Antibody variants against a predicted CoA-binding protein

The target is a predicted CoA-binding protein from Clostridiaceae: MEAKDFLKYKNWVVAGDVLNEMKYAGRIYQKLNRRGYHVAGLHPKEENPSVFKSFQDLEGEDVKYEVLNLVINPTRGLEIVQDAEAYGIKMVLAQPGARSYEIQDFCVKHGMEYVEGCTLVELSY

The starting antibody Fv, with heavy (HC) and light (LC) chains each numbered sequentially: VH: QVQLVQSGAEVKKPGASVKVSCKASGYTFTDYNMNWVRQAPGQGLEWMGEIRPKDGKTYYDEKFQGRVTMTRDTSISTAYMELSRLRSDDTAVYYCARFVVYIEYGEAYWGQGTTVTVSS VL: DIQMTQSPSFLSASVGDRVTITCRASQSILNRLAWYQQKPEKAPKRLIYKNVPDGSGVPSRFSGSGSGTEFTLTISSLQPEDFATYYCQQRGKYTYTFGQGTKLEIK

A model of the two together, with the target as the first chain:
Amino acid sequence: MEAKDFLKYKNWVVAGDVLNEMKYAGRIYQKLNRRGYHVAGLHPKEENPSVFKSFQDLEGEDVKYEVLNLVINPTRGLEIVQDAEAYGIKMVLAQPGARSYEIQDFCVKHGMEYVEGCTLVELSY
Amino acid sequence: QVQLVQSGAEVKKPGASVKVSCKASGYTFTDYNMNWVRQAPGQGLEWMGEIRPKDGKTYYDEKFQGRVTMTRDTSISTAYMELSRLRSDDTAVYYCARFVVYIEYGEAYWGQGTTVTVSS
Amino acid sequence: DIQMTQSPSFLSASVGDRVTITCRASQSILNRLAWYQQKPEKAPKRLIYKNVPDGSGVPSRFSGSGSGTEFTLTISSLQPEDFATYYCQQRGKYTYTFGQGTKLEIK
Repeated sequence: MEAKDFLKYKNWVVAGDVLNEMKYAGRIYQKLNRRGYHVAGLHPKEENPSVFKSFQDLEGEDVKYEVLNLVINPTRGLEIVQDAEAYGIKMVLAQPGARSYEIQDFCVKHGMEYVEGCTLVELSY
Repeated sequence: QVQLVQSGAEVKKPGASVKVSCKASGYTFTDYNMNWVRQAPGQGLEWMGEIRPKDGKTYYDEKFQGRVTMTRDTSISTAYMELSRLRSDDTAVYYCARFVVYIEYGEAYWGQGTTVTVSS
Repeated sequence: DIQMTQSPSFLSASVGDRVTITCRASQSILNRLAWYQQKPEKAPKRLIYKNVPDGSGVPSRFSGSGSGTEFTLTISSLQPEDFATYYCQQRGKYTYTFGQGTKLEIK
């Protein structure tokens, strides 16, 4: 699958600093919402109650999330992907700066689609 | 077609408890969380808590923690809210409501409200 | 805990006016905000969620805007049936919070 193929799924998690509208995580969060996607923000260190710390916290939501967009350093990204696997995420889209062979190897071993791309570019069309 | 029908008005004395029911129809009861909101006369809306009917898990606003109990009976698609140790400032209209996080999965619906009057 | 503050608390306007009601959150709520209309002695009705109308029955004169900490409900041309109290509502991780309300009178 390619990055554009993930856009057919509506339920996304953006892992990163989603509260900062000047950073890529924040811009992606806002753009996905304007395009009608169902988006949750996730960051393990965020204390704002509007941002989820883990996939367990997402279980109170009315939807099952399908796509993880990594917009966070790869060390935290790997931990998040492991948590995402336990939740049932099957699609991982890694932004520049969020990529690693460790994340890719984990996804392949666990039957998850791992794609390197840019969500803002794919939403430009 | 979604309908939330609440139990009738209640008059209680201070120190008593009240249990309000909310019967859901027109949708799969266990797929959506049920919320309780109250409104004192001339006042705004005040969220009390939420129950997840699938497993009965509850989340309460801190103001009501220790006095409110929310339950449900999935066999009759009914949610319940019980408020104990009633005070005169608990006089309000109590609503059940289905708040849907994403509009593609349905609209928000409210029950008709249940007036609870607490007086000596 | 996130606090929601509406302004103004009371608003008087004429039919045909453009009206705005503002809701401010104590912390960012991203875009997870709803607007409700409540007429006397009736249950509230959700008009707008995430700046999108909550169904086809919402008149096009109602629109929502904003993100983060500041949100606006706009009525582009006020009608007599718009006399009501308006509430914003946010959803956090497990909780909801309403603003204190804005009473709109038509003059």

All structures and outcomes here are computed rather than measured, so real binding may differ.

1. Q: LC Leu30, in CDR-L1, rests against target Val18, Leu19 and Tyr29. What does tryptophan in its place do? A: It is disfavored by the calculation, and the starting design remains the template. The variant cannot be placed reliably on the target; the indole may be too bulky for this hydrophobic patch.

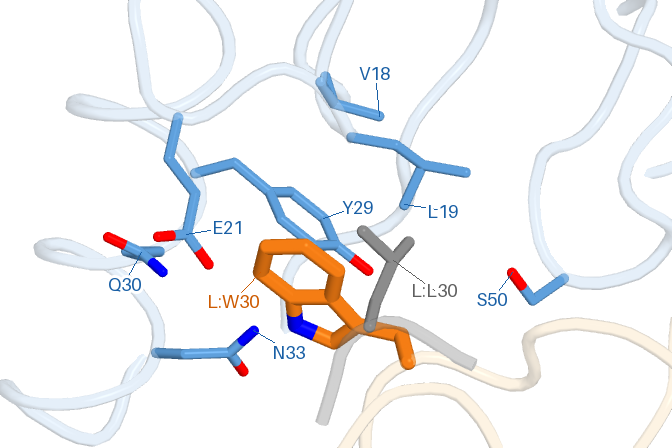
Tryptophan in place of LC Leu30, with the old side chain gray, the new one orange and target residues, including Val18, Leu19 and Tyr29, blue. Each close-up shows one of several predicted models, with close polar atoms joined by dashes; the text goes by what most predictions agree on, which may be fewer bonds.

2. Q: What about glutamate in place of HC Tyr105, a CDR-H3 residue lying against target His38 and Val63? A: The substitution is predicted to be harmful and is dropped. The modelled complex is uncertain, but losing the ring and bringing negative charge near target Asp62 are plausible causes.

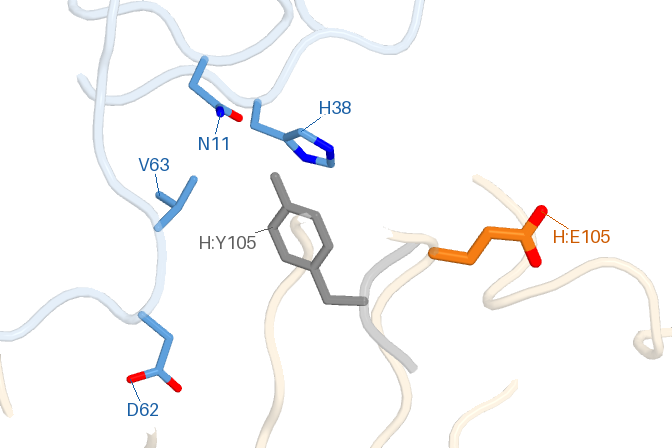
Glutamate in place of HC Tyr105, with target His38, Asp62 and Val63.

3. Q: LC Lys93, in CDR-L3, forms a salt bridge with target Asp57, touches Phe52 and shares a backbone hydrogen bond with Pro49. How does arginine in its place fare? A: It is strongly favored by the calculation, and this variant becomes the template. Arginine keeps the Pro49 bond, adds hydrogen bonds to the target backbone at Glu47, Asn48 and Val51, and lies along Pro49, Phe52, Lys53 and Asp57. Its broad, flat guanidinium probably fits this loop well enough to outweigh the nearby positive charge of target Lys53.

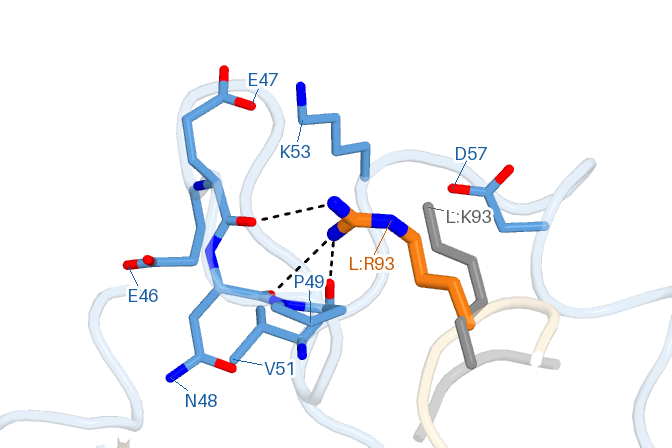
Arginine in place of LC Lys93, with target Glu47, Asn48, Pro49, Val51 and Asp57.

4. Q: HC Arg52, in CDR-H2, hydrogen-bonds to the backbone of target Glu59. What follows from glutamate in its place? A: The result is computed to be unfavorable, so arginine stays. Glutamate loses the bond and only grazes target Gly60, and its charge probably suits this acidic stretch poorly.

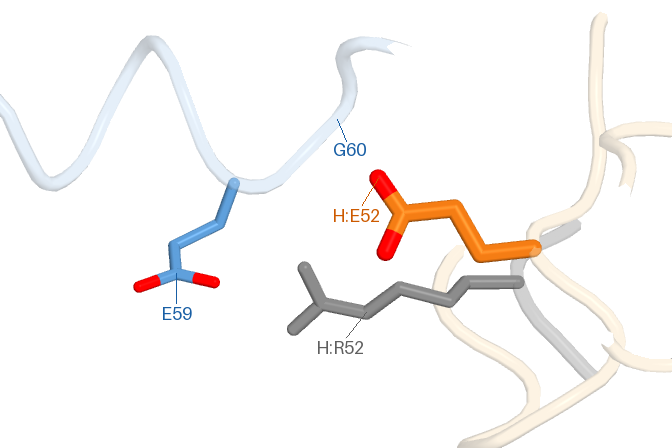
Glutamate in place of HC Arg52, with target Glu59 and Gly60.

5. Q: HC Val100 brushes target Asp62, while LC Arg91 forms a salt bridge with target Glu61. What happens with tyrosine in place of HC Val100 and asparagine in place of LC Arg91? A: The calculation disfavors the pair, and neither is kept. Tyrosine only skims target Gly60 to Asp62, and asparagine makes no lasting contact. CDR-L1 gains contacts, but HC hydrogen bonds to target His38, Glu59 and Gly60 disappear. The lost salt bridge may matter, though the two effects cannot be separated.

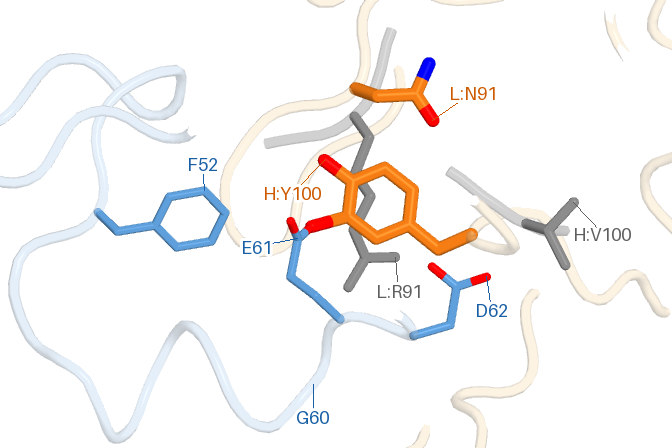
Tyrosine in place of HC Val100 and asparagine in place of LC Arg91, with target Gly60, Glu61 and Asp62.

6. Q: LC Arg93 hydrogen-bonds along the target backbone between Glu47 and Val51. How does tyrosine in its place compare? A: It is predicted to be harmless but no gain, so the template keeps arginine. The antibody shifts, losing HC contacts with target Glu59, Gly60 and Asp62 while making others. Tyrosine retains the backbone bond to target Pro49 and presses against Ser50, Val51, Phe52, Leu58 and Glu61. Packing by a large, flat ring apparently can replace arginine's hydrogen bonds.

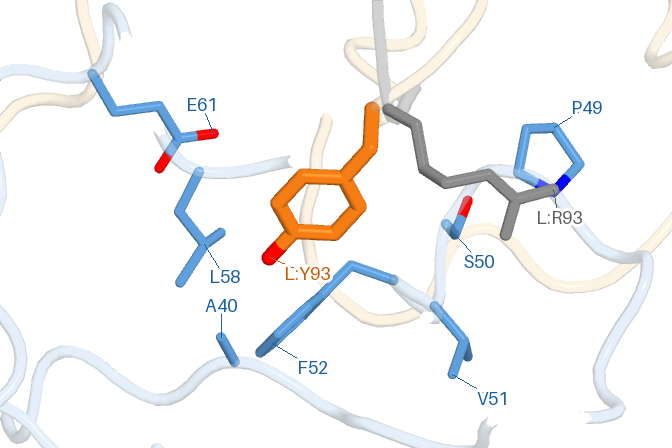
Tyrosine in place of LC Arg93, with target Pro49, Phe52, Leu58 and Glu61.

7. Q: LC Asn31 hydrogen-bonds to target Tyr29 and Asn33, while LC Val52, in CDR-L2, has no consistent contact. What comes of phenylalanine in place of LC Asn31 and arginine in place of LC Val52? A: Together they are predicted to be helpful, and both enter the template. Phenylalanine covers Tyr29, Gln30 and Asn33 on a target helix, and arginine lightly meets target Gly36 and His38. The aromatic packing may explain the gain, but neither substitution is tested alone.

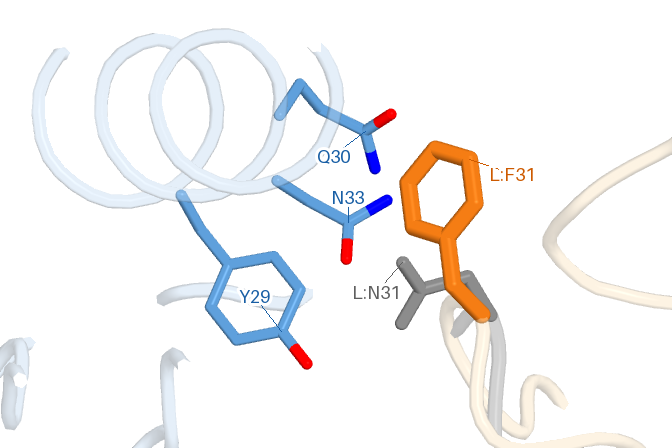
Phenylalanine in place of LC Asn31, with target Tyr29, Gln30 and Asn33.

8. Q: LC Gly92, in CDR-L3, just reaches target Pro49. What is the effect of glutamine in its place? A: It is computed to be strongly unfavorable, and glycine stays. Glutamine settles against the proline, but HC Glu104 and Tyr105 lose their packing with target His38, and the tyrosine loses a hydrogen bond to target Asn11. A side chain here may disturb how the whole antibody sits.

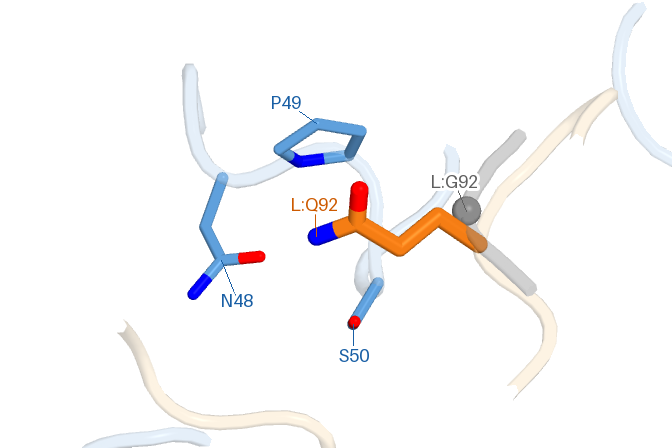
Glutamine in place of LC Gly92, with target Asn48, Pro49 and Ser50.

9. Q: HC Val101, in CDR-H3, meets target Asp62 through packing and a backbone hydrogen bond. What does isoleucine in its place do? A: The calculation finds little difference, and valine is retained. Isoleucine leans on target Glu61 instead, seemingly an even exchange.

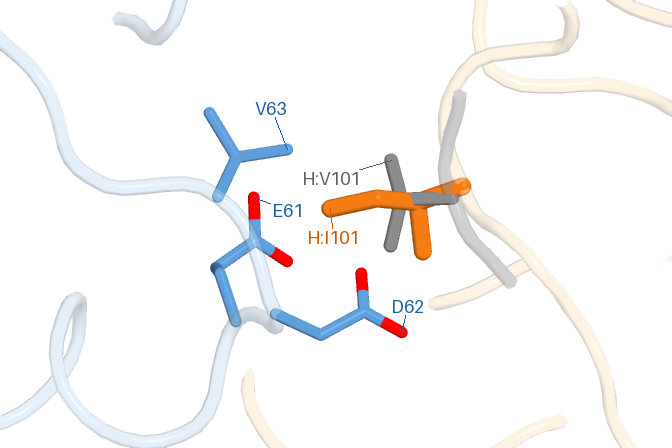
Isoleucine in place of HC Val101, with target Glu61, Asp62 and Val63.

10. Q: What about histidine in place of LC Gln90, a CDR-L3 residue in faint contact with target Ser50? A: This is computed to be neutral, leaving the template unchanged. Histidine hydrogen-bonds to the serine, but such a bond may only repay the cost of displacing water.

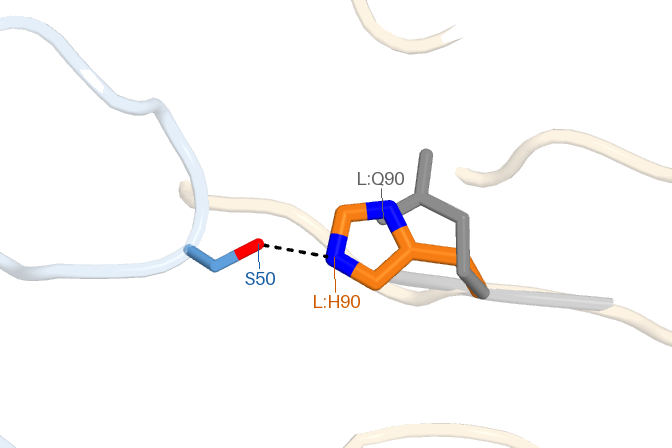
Histidine in place of LC Gln90, with target Ser50.

11. Q: LC Arg93 now bonds to the target backbone at Glu46, Asn48, Pro49 and Val51 and forms a salt bridge with Asp57. How does glutamine in its place fare? A: It is predicted to be very harmful and is not kept. Glutamine holds the bonds to target Pro49 and Val51 and touches Phe52 and Asp57, but loses the other bonds and the salt bridge. It probably offers neither arginine's reach nor tyrosine's packing surface.

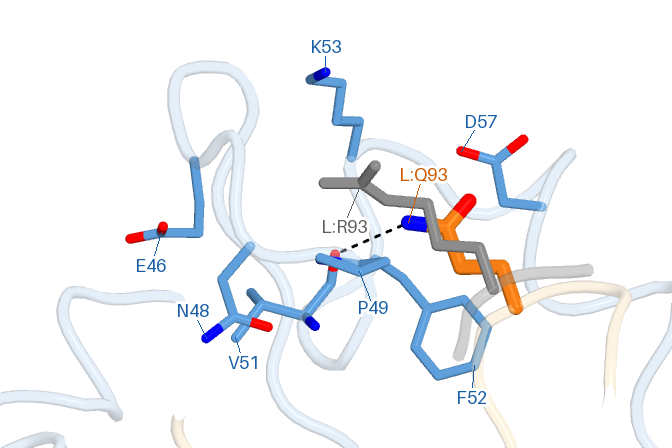
Glutamine in place of LC Arg93, with target Glu46, Asn48, Pro49, Val51 and Asp57.

12. Q: HC Tyr102, in CDR-H3, sits against target His38 and Val63 and hydrogen-bonds to Tyr65. What happens with glycine in its place? A: The calculation favors this variant, which becomes the template. Glycine itself makes scant contact, but its neighbors rearrange. Hydrogen bonds involving backbone now join HC Asn33, Val101 and Tyr105 to target Asp62, His38 and Lys64, respectively, while HC Glu104 releases target His38 and HC Tyr105 releases target Asn11. A smaller, more flexible residue may let the loop seat better.

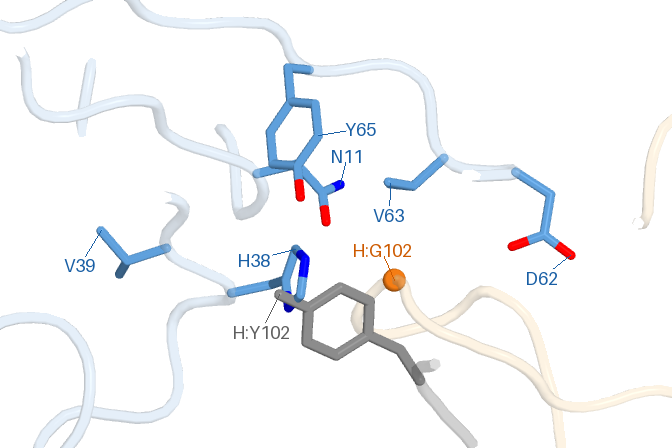
Glycine in place of HC Tyr102, with target Asn11, His38, Val63 and Tyr65.

13. Q: HC Tyr32, in CDR-H1, makes glancing contact with target Asp62. What does glutamate in its place do? A: It is computed to be unfavorable, so tyrosine stays. The new carboxylate lies close to that aspartate and probably repels it, and HC Tyr105 loses its bond to target Lys64.

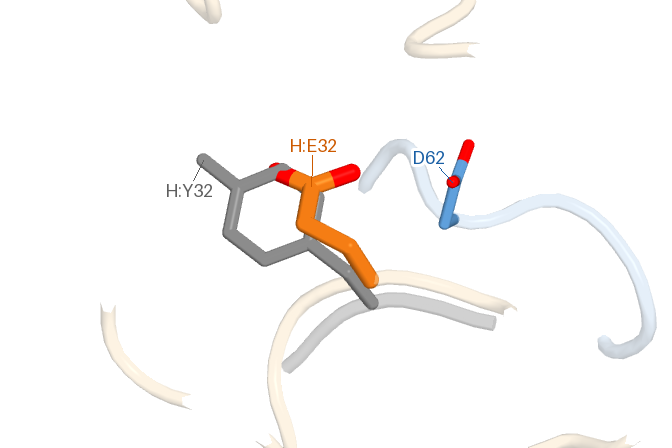
Glutamate in place of HC Tyr32, with target Asp62.

14. Q: HC Tyr105 now touches target Val63 and bonds to the backbone of Lys64. How does arginine in its place compare? A: It is predicted to be harmless, without advantage, and the template stands. Arginine keeps the Val63 contact and engages target Asp62 through a salt bridge and a bond to its backbone. This suggests the position accepts an aromatic or positive side chain more readily than an acidic one.

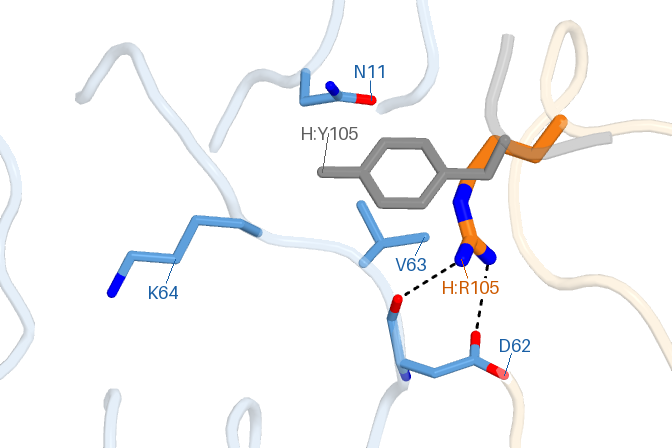
Arginine in place of HC Tyr105, with target Asp62, Val63 and Lys64.

The best design is variant 12, which carries LC Phe31, LC Arg52, LC Arg93 and HC Gly102. The calculation strongly favors it over the start and models its interface with confidence. Its sequence is: VH: QVQLVQSGAEVKKPGASVKVSCKASGYTFTDYNMNWVRQAPGQGLEWMGEIRPKDGKTYYDEKFQGRVTMTRDTSISTAYMELSRLRSDDTAVYYCARFVVGIEYGEAYWGQGTTVTVSS VL: DIQMTQSPSFLSASVGDRVTITCRASQSILFRLAWYQQKPEKAPKRLIYKNRPDGSGVPSRFSGSGSGTEFTLTISSLQPEDFATYYCQQRGRYTYTFGQGTKLEIK

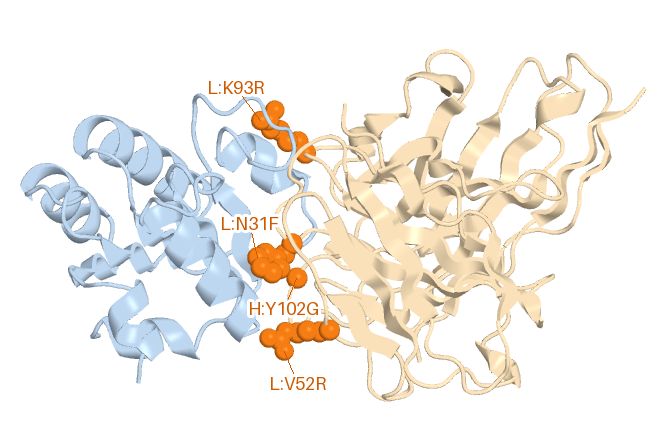
The final complex, with the target pale blue, the antibody pale orange and side chains that differ from the start as orange spheres.

The predictions favor a binder that holds the target loop from Glu46 to Lys53 with a large, flat side chain at LC 93: arginine or tyrosine rather than lysine or glutamine. Beside it, glycine is much preferred to glutamine at LC 92. Around target Tyr29, they favor leucine over tryptophan at LC 30, and LC Phe31 when introduced together with LC Arg52.

Along the target's acidic stretch from Asp57 to Asp62, they favor keeping HC Arg52 and probably LC Arg91, and avoiding glutamate at HC 32, 52 and 105. Near target His38 and Val63, the preferred CDR-H3 has valine or isoleucine at HC 101, glycine at HC 102, and tyrosine or arginine at HC 105.